The binder covers a helix near the C-terminus of a Coprinopsis methylated-DNA--protein-cysteine methyltransferase, together with the loop that follows it. Small alanines and charged side chains line the helix, while the loop presents a leucine, an aspartate and a lysine.

The target sequence: MTALELTQFRYTPYNSKNRTKPTASTPLPSGSEEPLPTEPKPKRGQEEPHYPVGHQARKVYTTTSGKRLTPYQWKVYDFILRVPAGKVTTYRDVAQAIGGSARAAGTALSKNPFSPYVPCHRVITSDLSIGGFFGQKNEKGKSHPSIERKRALLAAEGVLFDGNGRLCKPDLVVQP

The starting design, a 64-residue minibinder: QSIAQARRVAEELLRGDPLTRPFRRSIREALESGSPDYLDAIFESGRALYRLEGLPTELFDRYQ

The two are predicted to dock like this:
Amino acid sequence: MTALELTQFRYTPYNSKNRTKPTASTPLPSGSEEPLPTEPKPKRGQEEPHYPVGHQARKVYTTTSGKRLTPYQWKVYDFILRVPAGKVTTYRDVAQAIGGSARAAGTALSKNPFSPYVPCHRVITSDLSIGGFFGQKNEKGKSHPSIERKRALLAAEGVLFDGNGRLCKPDLVVQP
Amino acid sequence: QSIAQARRVAEELLRGDPLTRPFRRSIREALESGSPDYLDAIFESGRALYRLEGLPTELFDRYQ
């Protein structure tokens, strides 16, 4: 009797956990393929629908609150787009790569209107603390929803932080 | 006690939840090592992920 027969809440037949990607769900045994050939993007460099990459598109871009982004913000966002899922970099590494300071990089990231496509959650402190997120700081013993969201986004990419907010596997830090 | 709960949660997460696929190797490493810090990371990260996805988090309730 486990959950199964009883509540059905969320009884998932097996199958069950299809909630994730239901692929092949019932497949076609015939195997061939489906070509859901996940196809890739047709070309590299093609922008995500809402992340402008061309000079003119950036010139006219404004956030939902009507603000323009500075050239430095665009440099920060372009740089951290190169950090792959499952890896992280540090505010200091950003500053070393594109100029400015770690604090300036953090400020630009806190204003990122493209999260999570521009992966500001993949930037942590150089002492391997998870750091802040969108203007909120990680405080020991107190968990702000923004920091919990950062932790969850990273967990979904296999990047784990302990209860003190410290990165478990330092080798995940890269300089893209 | 709280390590025992973190170990129990880690074992349940390893049992095939698709959301934890990206860190199943870390779950196994934490279980094999018994490291309290690593088990705690599995616990806290798993809880955060379940909250983000809107799933029930009772698995993560600590015994008082």
């Amino acid at each position: 009797m486990t959950a199964l027969e009883l509540t059905q809440f969320r009884y998932t037949p097996y199958n069950s956990k299809n909630r994730t990607k239901p692929t092949a769900s019932t497949p076609l045994p015939s195997g061939s393929e489906e070509p859901l050939p996940t196809e890739p993007k047709p070309k590299r460099g093609q922008e995500e629908p809402h992340y402008p990459v061309g000079h003119q598109a950036r010139k006219v871009y404004t956030t939902t609150s009507g603000k323009r982004l500075t050239p430095y913000q665009w440099k920060v966002y372009d740089f951290i787009l190169r950090v792959p899922a499952g890896k992280v970099t540090t505010y200091r590494d950003v500053a070393q790569a594109i100029g400015g300071s770690a604090r300036a990089a953090g400020t630009a990231l806190s204003k990122n209107p493209f999260s999570p496509y521009v992966p500001c959650h993949r930037v942590i402190t150089s002492d391997l603390s998870i750091g802040g997120f969108f203007g909120q700081k990680n405080e020991k013993g107190k968990s702000h929803p923004s920091i919990e969201r950062k932790r969850a986004l990273l967990a979904a990419e296999g990047v784990l932080f302990d209860g003190n907010g410290r990165l478990c596997k330092p080798d995940l830090v890269v300089q893209p | 006690q709280s390590i025992a709960q973190a170990r129990r949660v880690a074992e349940e997460l390893l049992r095939g939840d698709p959301l934890t696929r990206p860190f199943r190797r870390s779950i196994r490493e934490a279980l094999e090592s018994g490291s309290p810090d690593y088990l705690d990371a599995i616990f806290e990260s798993g809880r955060a992920l379940y909250r983000l996805e809107g799933l029930p988090t009772e698995l993560f309730d600590r015994y008082q």

At the outset, the binder's third helix lays Ala48, Leu49 and Leu52 against target Ala152 and Ala156, and its Arg51 pairs with target Glu148. From the second helix, Phe23 rests on target Ala155 and Leu160, while Ser26 and Glu29 engage target Lys169. All structures and changes in binding here are computed, not measured. Each mutant edits the binder and is compared with the baseline, the best design so far.

The first mutant has glutamate in place of Ser26 and histidine in place of Ala41, and is predicted to bind far worse. Ser26 donates or accepts a hydrogen bond at target Lys169, and Ala41 lies against target Asp162. The mutant has no reliable pose; histidine may crowd the loop, but the edits cannot be separated.

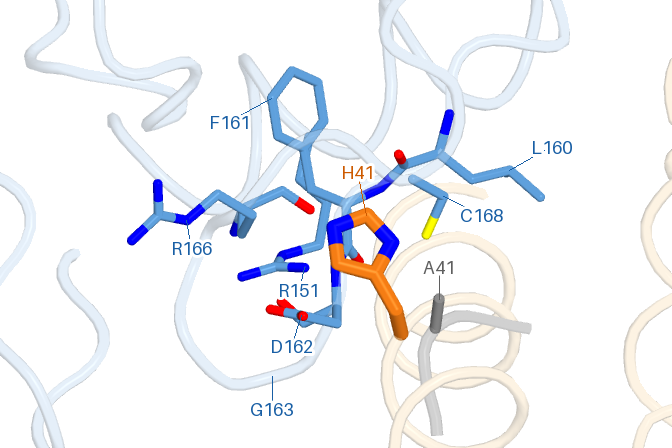
Histidine in place of Ala41, overlaid on the earlier pose, with the old side chain gray, the new one orange, and target residues including Leu160 and Asp162 blue. Here and below, any dashes link polar atoms that lie close in one sampled model; the text counts only contacts that most of the models share.

With glutamate in place of Tyr38 and isoleucine in place of Ala41, predicted binding is much weaker. No dependable complex emerges. Glutamate gives up the ring that covers target Cys168 and Lys169, and branched isoleucine needs more room than alanine.

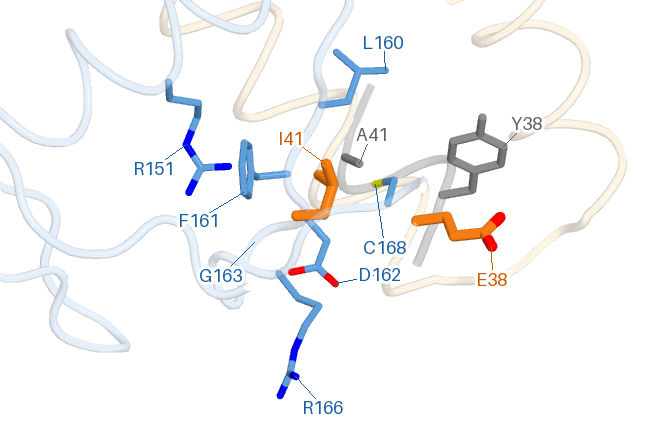
Glutamate at 38 and isoleucine at 41, overlaid near target Asp162 and Cys168.

Tyrosine in place of Leu14 with asparagine in place of Ser26 is favored by the calculation. Position 14 makes no lasting target contact either way. Position 26 trades its hydrogen bond to target Lys169 for packing on Leu160, and binder Pro22 leaves target Glu157. The longer amide plausibly covers the loop better, though its share is not isolated. Both edits enter the baseline.

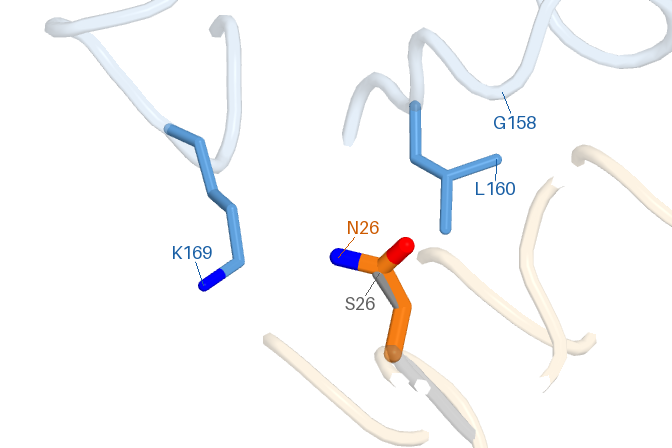
Asparagine in place of Ser26, with target Gly158, Leu160 and Lys169.

A mutant with arginine in place of Glu53 is predicted to bind far worse. Neither side chain holds a steady target contact, yet the binder shifts. Its Asp37 even moves away from the like-charged target Asp162, so the contacts do not explain the loss.

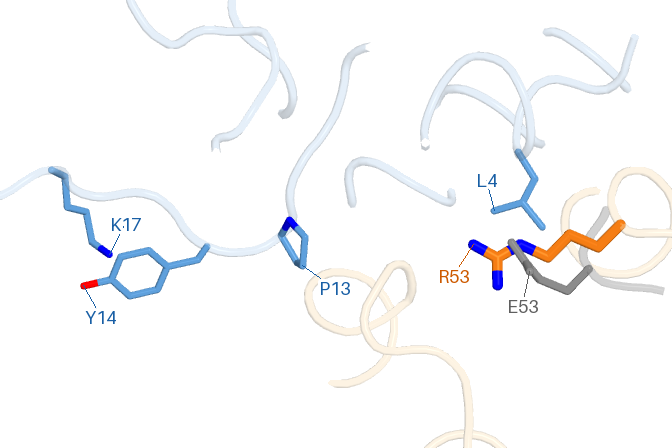
Arginine in place of Glu53, with target Pro13, Tyr14 and Lys17.

Tryptophan in place of Ser45 and valine in place of Leu49 are strongly disfavored by the calculation, which finds no convincing pose. Ser45 only grazes target Arg151, Ala155, Leu160 and Phe161, in a space perhaps too tight for an indole. Valine also shortens the side chain that reaches target Ala156.

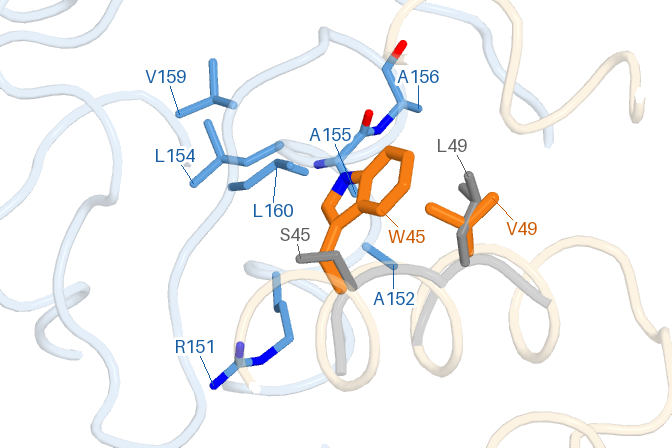
Tryptophan at 45 and valine at 49, overlaid near target Ala155, Ala156 and Leu160.

Predicted binding is also far weaker with isoleucine in place of Ala6 and tyrosine in place of Glu29. Ala6 has no steady partner on the target, whereas Glu29 forms a salt bridge with target Lys169 that neutral tyrosine cannot reproduce. The mutant's placement is uncertain.

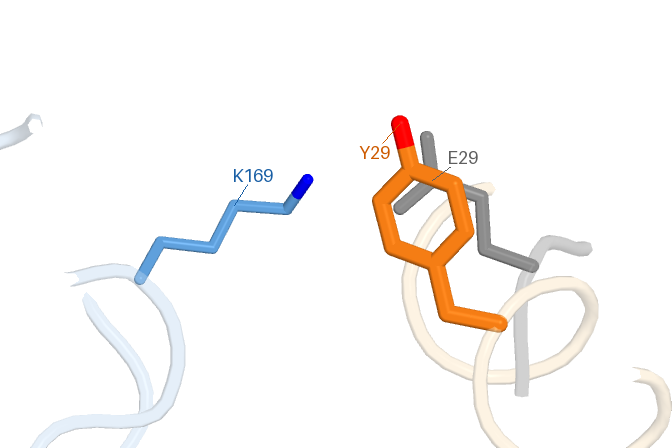
Tyrosine in place of Glu29, overlaid beside target Lys169.

The mutant with prolines in place of Glu29 and Gly54 is predicted to bind much worse and cannot be placed reliably. Besides removing the charge facing target Lys169, proline deprives the second helix of a backbone hydrogen bond. At 54, outside the interface, it may constrain a loop that glycine leaves flexible.

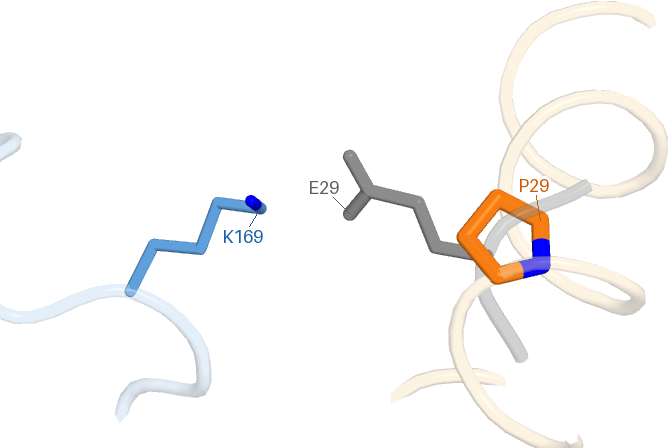
Proline in place of Glu29, overlaid beside target Lys169.

Threonine in place of Ser45 with alanine in place of Leu52 makes predicted binding far weaker, again without a trustworthy pose. Threonine adds a branch close to the target, and alanine removes most of the side chain covering target Ala152. Either could be responsible.

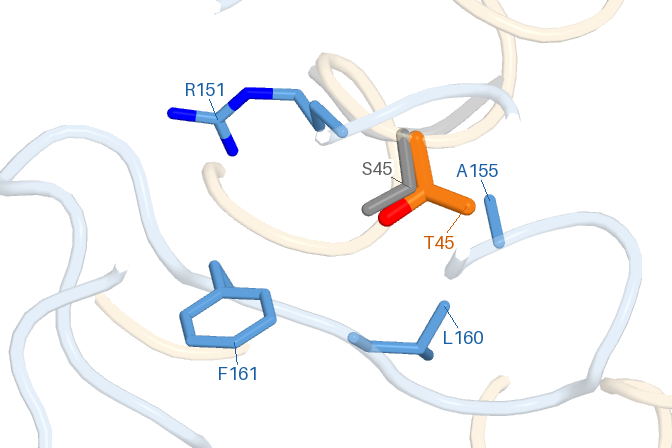
Threonine in place of Ser45, overlaid among target Arg151, Ala155, Leu160 and Phe161.

The calculation strongly disfavors lysine in place of Ala41 with tryptophan in place of Ile42. Lysine might seem a match for target Asp162, and tryptophan might enlarge the light touch of Ile42 on target Leu160. No credible complex forms, however, perhaps because the loop cannot accommodate the added bulk.

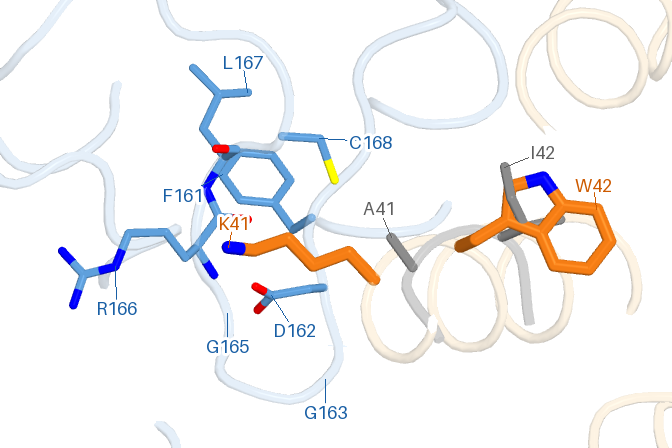
Lysine at 41 and tryptophan at 42, overlaid near target Phe161, Asp162 and Cys168.

Given tyrosine in place of Ser45 and valine in place of Glu53, the binder is predicted to bind far worse. Its pose is unresolved. Glu53 has no stable target contact to lose, while tyrosine again enlarges the residue facing target Ala155 and Leu160, so crowding is a reasonable but unproven cause.

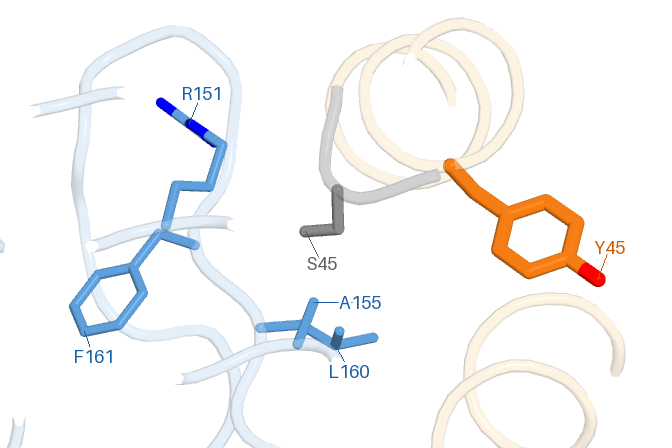
Tyrosine in place of Ser45, overlaid near target Ala155, Leu160 and Phe161.

Tryptophan in place of Glu29 and histidine in place of Tyr38 give much weaker predicted binding. Tryptophan lies against target Lys169 without pairing with its charge, and histidine only brushes Cys168, which tyrosine covers along with the lysine. In the shifted pose, binder Asn26 gains hydrogen bonds to target Gly158 and Lys169, apparently too little compensation.

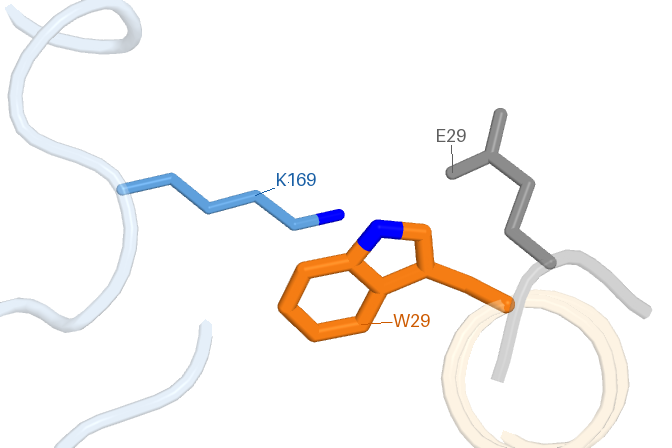
Tryptophan in place of Glu29, beside target Lys169.

A mutant carrying tyrosine in place of Pro22 and arginine in place of Glu53 is heavily disfavored by the calculation. Pro22 fits against target Ala156 in the baseline, but the mutant has no dependable pose. Since the arginine edit is already costly alone, this says little about tyrosine.

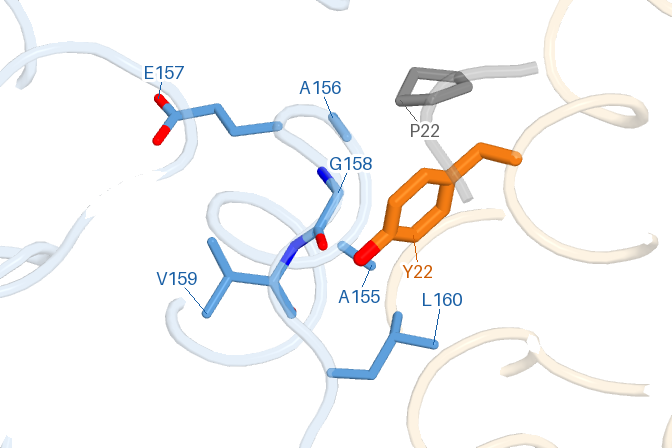
Tyrosine in place of Pro22, overlaid near target Ala156, Glu157 and Gly158.

With alanine in place of Leu52 and histidine in place of Glu53, the design is predicted to bind far worse. Alanine scarcely reaches target Ala152, and histidine, like glutamate, finds no steady partner. The binder shifts and presses Ser45 onto target Leu160. The lost leucine packing is a plausible cause, though edits at 53 can matter too.

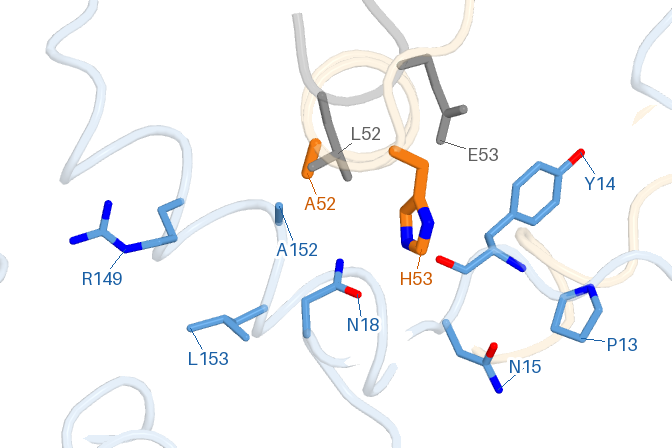
Alanine at 52 and histidine at 53, with target Arg149, Ala152 and Leu153.

Predicted binding is stronger with phenylalanine in place of Pro18. Neither residue contacts the target steadily, but the pose changes. Binder Thr20 now packs on target Ala156 and hydrogen-bonds to its backbone, Pro22 moves from that alanine to target Glu157, and Asp37 leaves target Asp162. Binder Asp40 loses its bond to the target Gly163 backbone. Removing proline may free the binder's loop to settle against the end of the target helix. This mutant becomes the baseline.

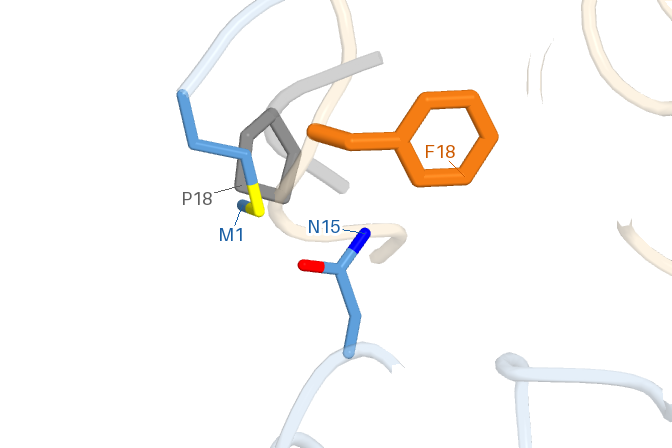
Phenylalanine in place of Pro18, with target Met1 and Asn15.

Glycine in place of Asn26 is predicted to bind far worse. Asparagine now packs on target Gly158 and Leu160, and glycine touches neither. The binder shifts, taking Thr20 off target Ala156 and Tyr38 off target Leu160. This single edit suggests that position 26 needs a side chain, for packing, helix stability or both.

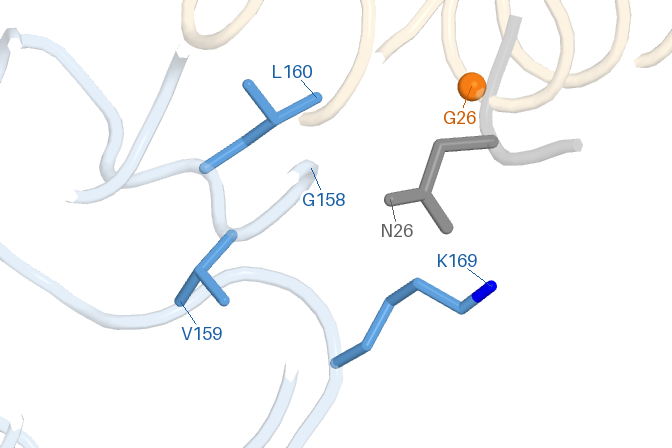
Glycine in place of Asn26, with target Gly158, Leu160 and Lys169.

Glutamate in place of Pro22 with histidine in place of Arg51 is disfavored by the calculation, though less severely. The glutamate still lies against target Glu157, bringing like charges together, and histidine loses the salt bridge to target Glu148. Hydrogen bonds gained by binder Asn26 and Asp40 do not appear to offset these changes.

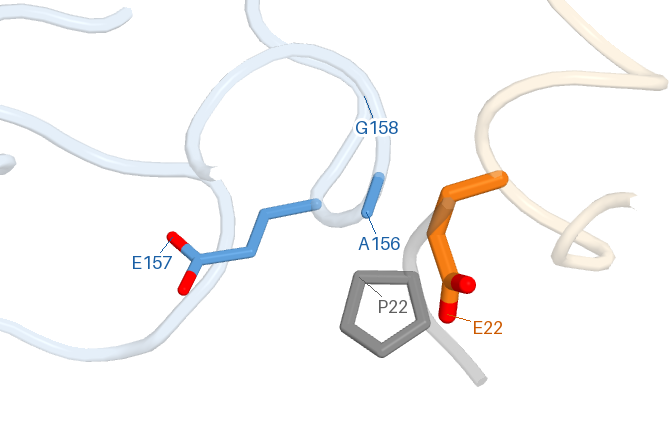
Glutamate in place of Pro22, with target Ala156, Glu157 and Gly158.

The mutant with phenylalanine in place of Glu44 and arginine in place of Glu53 is predicted to bind better. Glu44 packs only on target Gly163, whereas phenylalanine also reaches Arg151, whose long side chain suits an aromatic face. Position 53 exchanges faint contacts near the target's N-terminus for one with target Leu28. Binder Asp40 regains the target Gly163 backbone, and Tyr38 returns to target Cys168, giving up Leu160 and a hydrogen bond to Lys169. Arginine's earlier result points toward phenylalanine as the helpful edit, but the baseline has since changed. Both edits are kept.

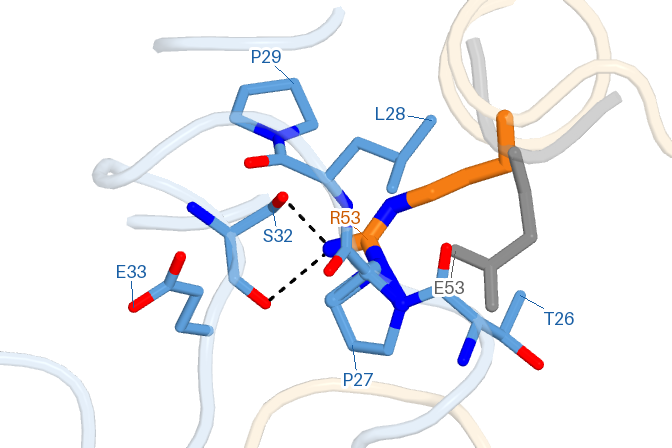
Arginine in place of Glu53, with target Pro27, Leu28 and Pro29.

Predicted binding becomes far weaker with tyrosine in place of Ser45 and phenylalanine in place of Arg53. No reliable pose remains. Arg53 has only a glancing contact with target Leu28 to lose, and every larger residue tried at 45 has fared poorly, although always alongside another edit.

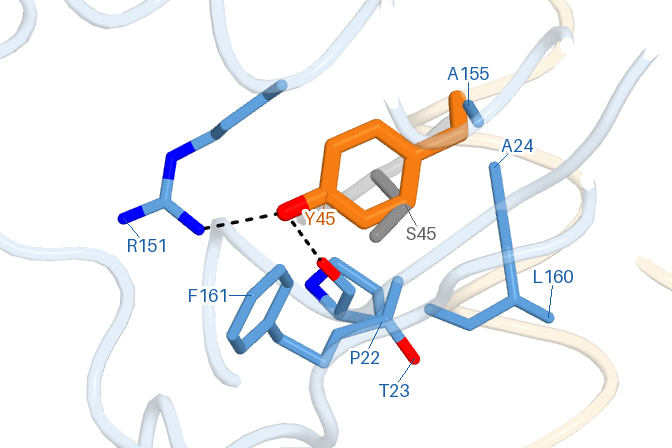
Tyrosine in place of Ser45, with target Arg151, Ala155, Leu160 and Phe161.

Glutamate in place of Arg15 with glycine in place of Ala41 leaves predicted binding about the same. Position 15 loses a faint contact with target Gln8, and glycine only skims the loop where alanine packs on target Leu160. Binder Asn26 gains packing on target Gly158, while Asp40 approaches the like-charged target Asp162. A smaller residue at 41 seems tolerable, and the baseline stands.

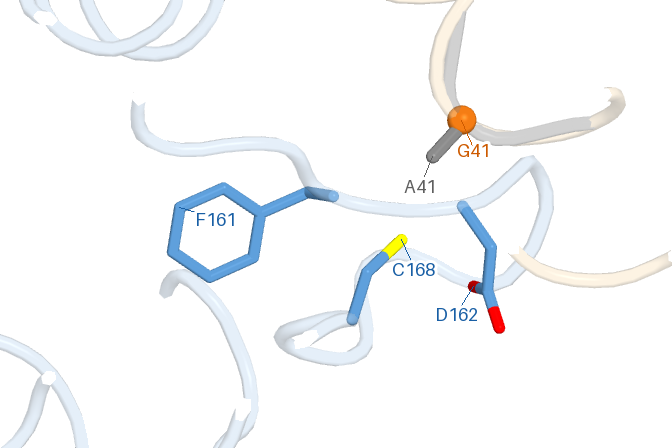
Glycine in place of Ala41, with target Phe161, Asp162 and Cys168.

The best design therefore carries Tyr14, Phe18, Asn26, Phe44 and Arg53. It is predicted to bind far better than the starting design, with a confidently modelled interface.

Its sequence: QSIAQARRVAEELYRGDFLTRPFRRNIREALESGSPDYLDAIFFSGRALYRLRGLPTELFDRYQ

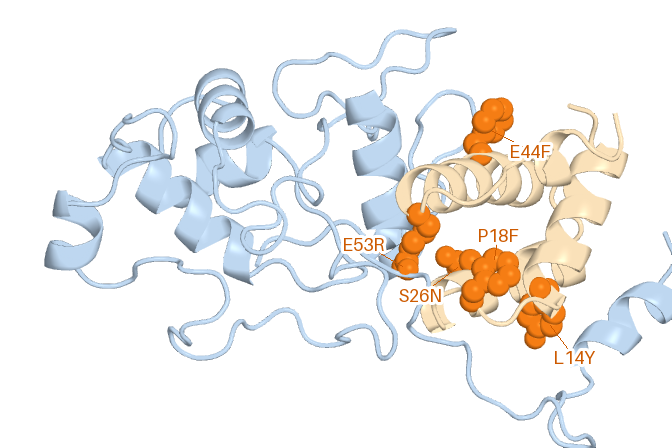
The final complex, with the target pale blue, the binder pale orange and the changed side chains as orange spheres.

On this target, the predictions favor nonpolar cover in the middle of the site and complementary charges at its edges. Binder Phe23, Ala48, Leu49 and Leu52 cover the patch formed by target Ala152, Ala155 and Ala156, with the leucines best left at full length. Target Leu160 is surrounded by binder Phe23, Asn26, Ala41 and Ile42. Aromatic rings suit binder position 38, over target Cys168 and Lys169, where tyrosine is preferred, and position 44, against target Arg151.

At the edges, the favored design pairs binder Glu29 with target Lys169 and binder Arg51 with target Glu148. Its Thr20, Asn26 and Asp40 hydrogen-bond to the target backbone at Ala156, Gly158 and Gly163, and phenylalanine at 18 seems to help indirectly. The predictions argue against glycine at 26 and, less directly because the edits come in pairs, against bulk at 41 and 45, shortened leucines and broken salt bridges. Arginine at 53 appears acceptable only in context, so even residues with little target contact deserve to be judged within the whole complex.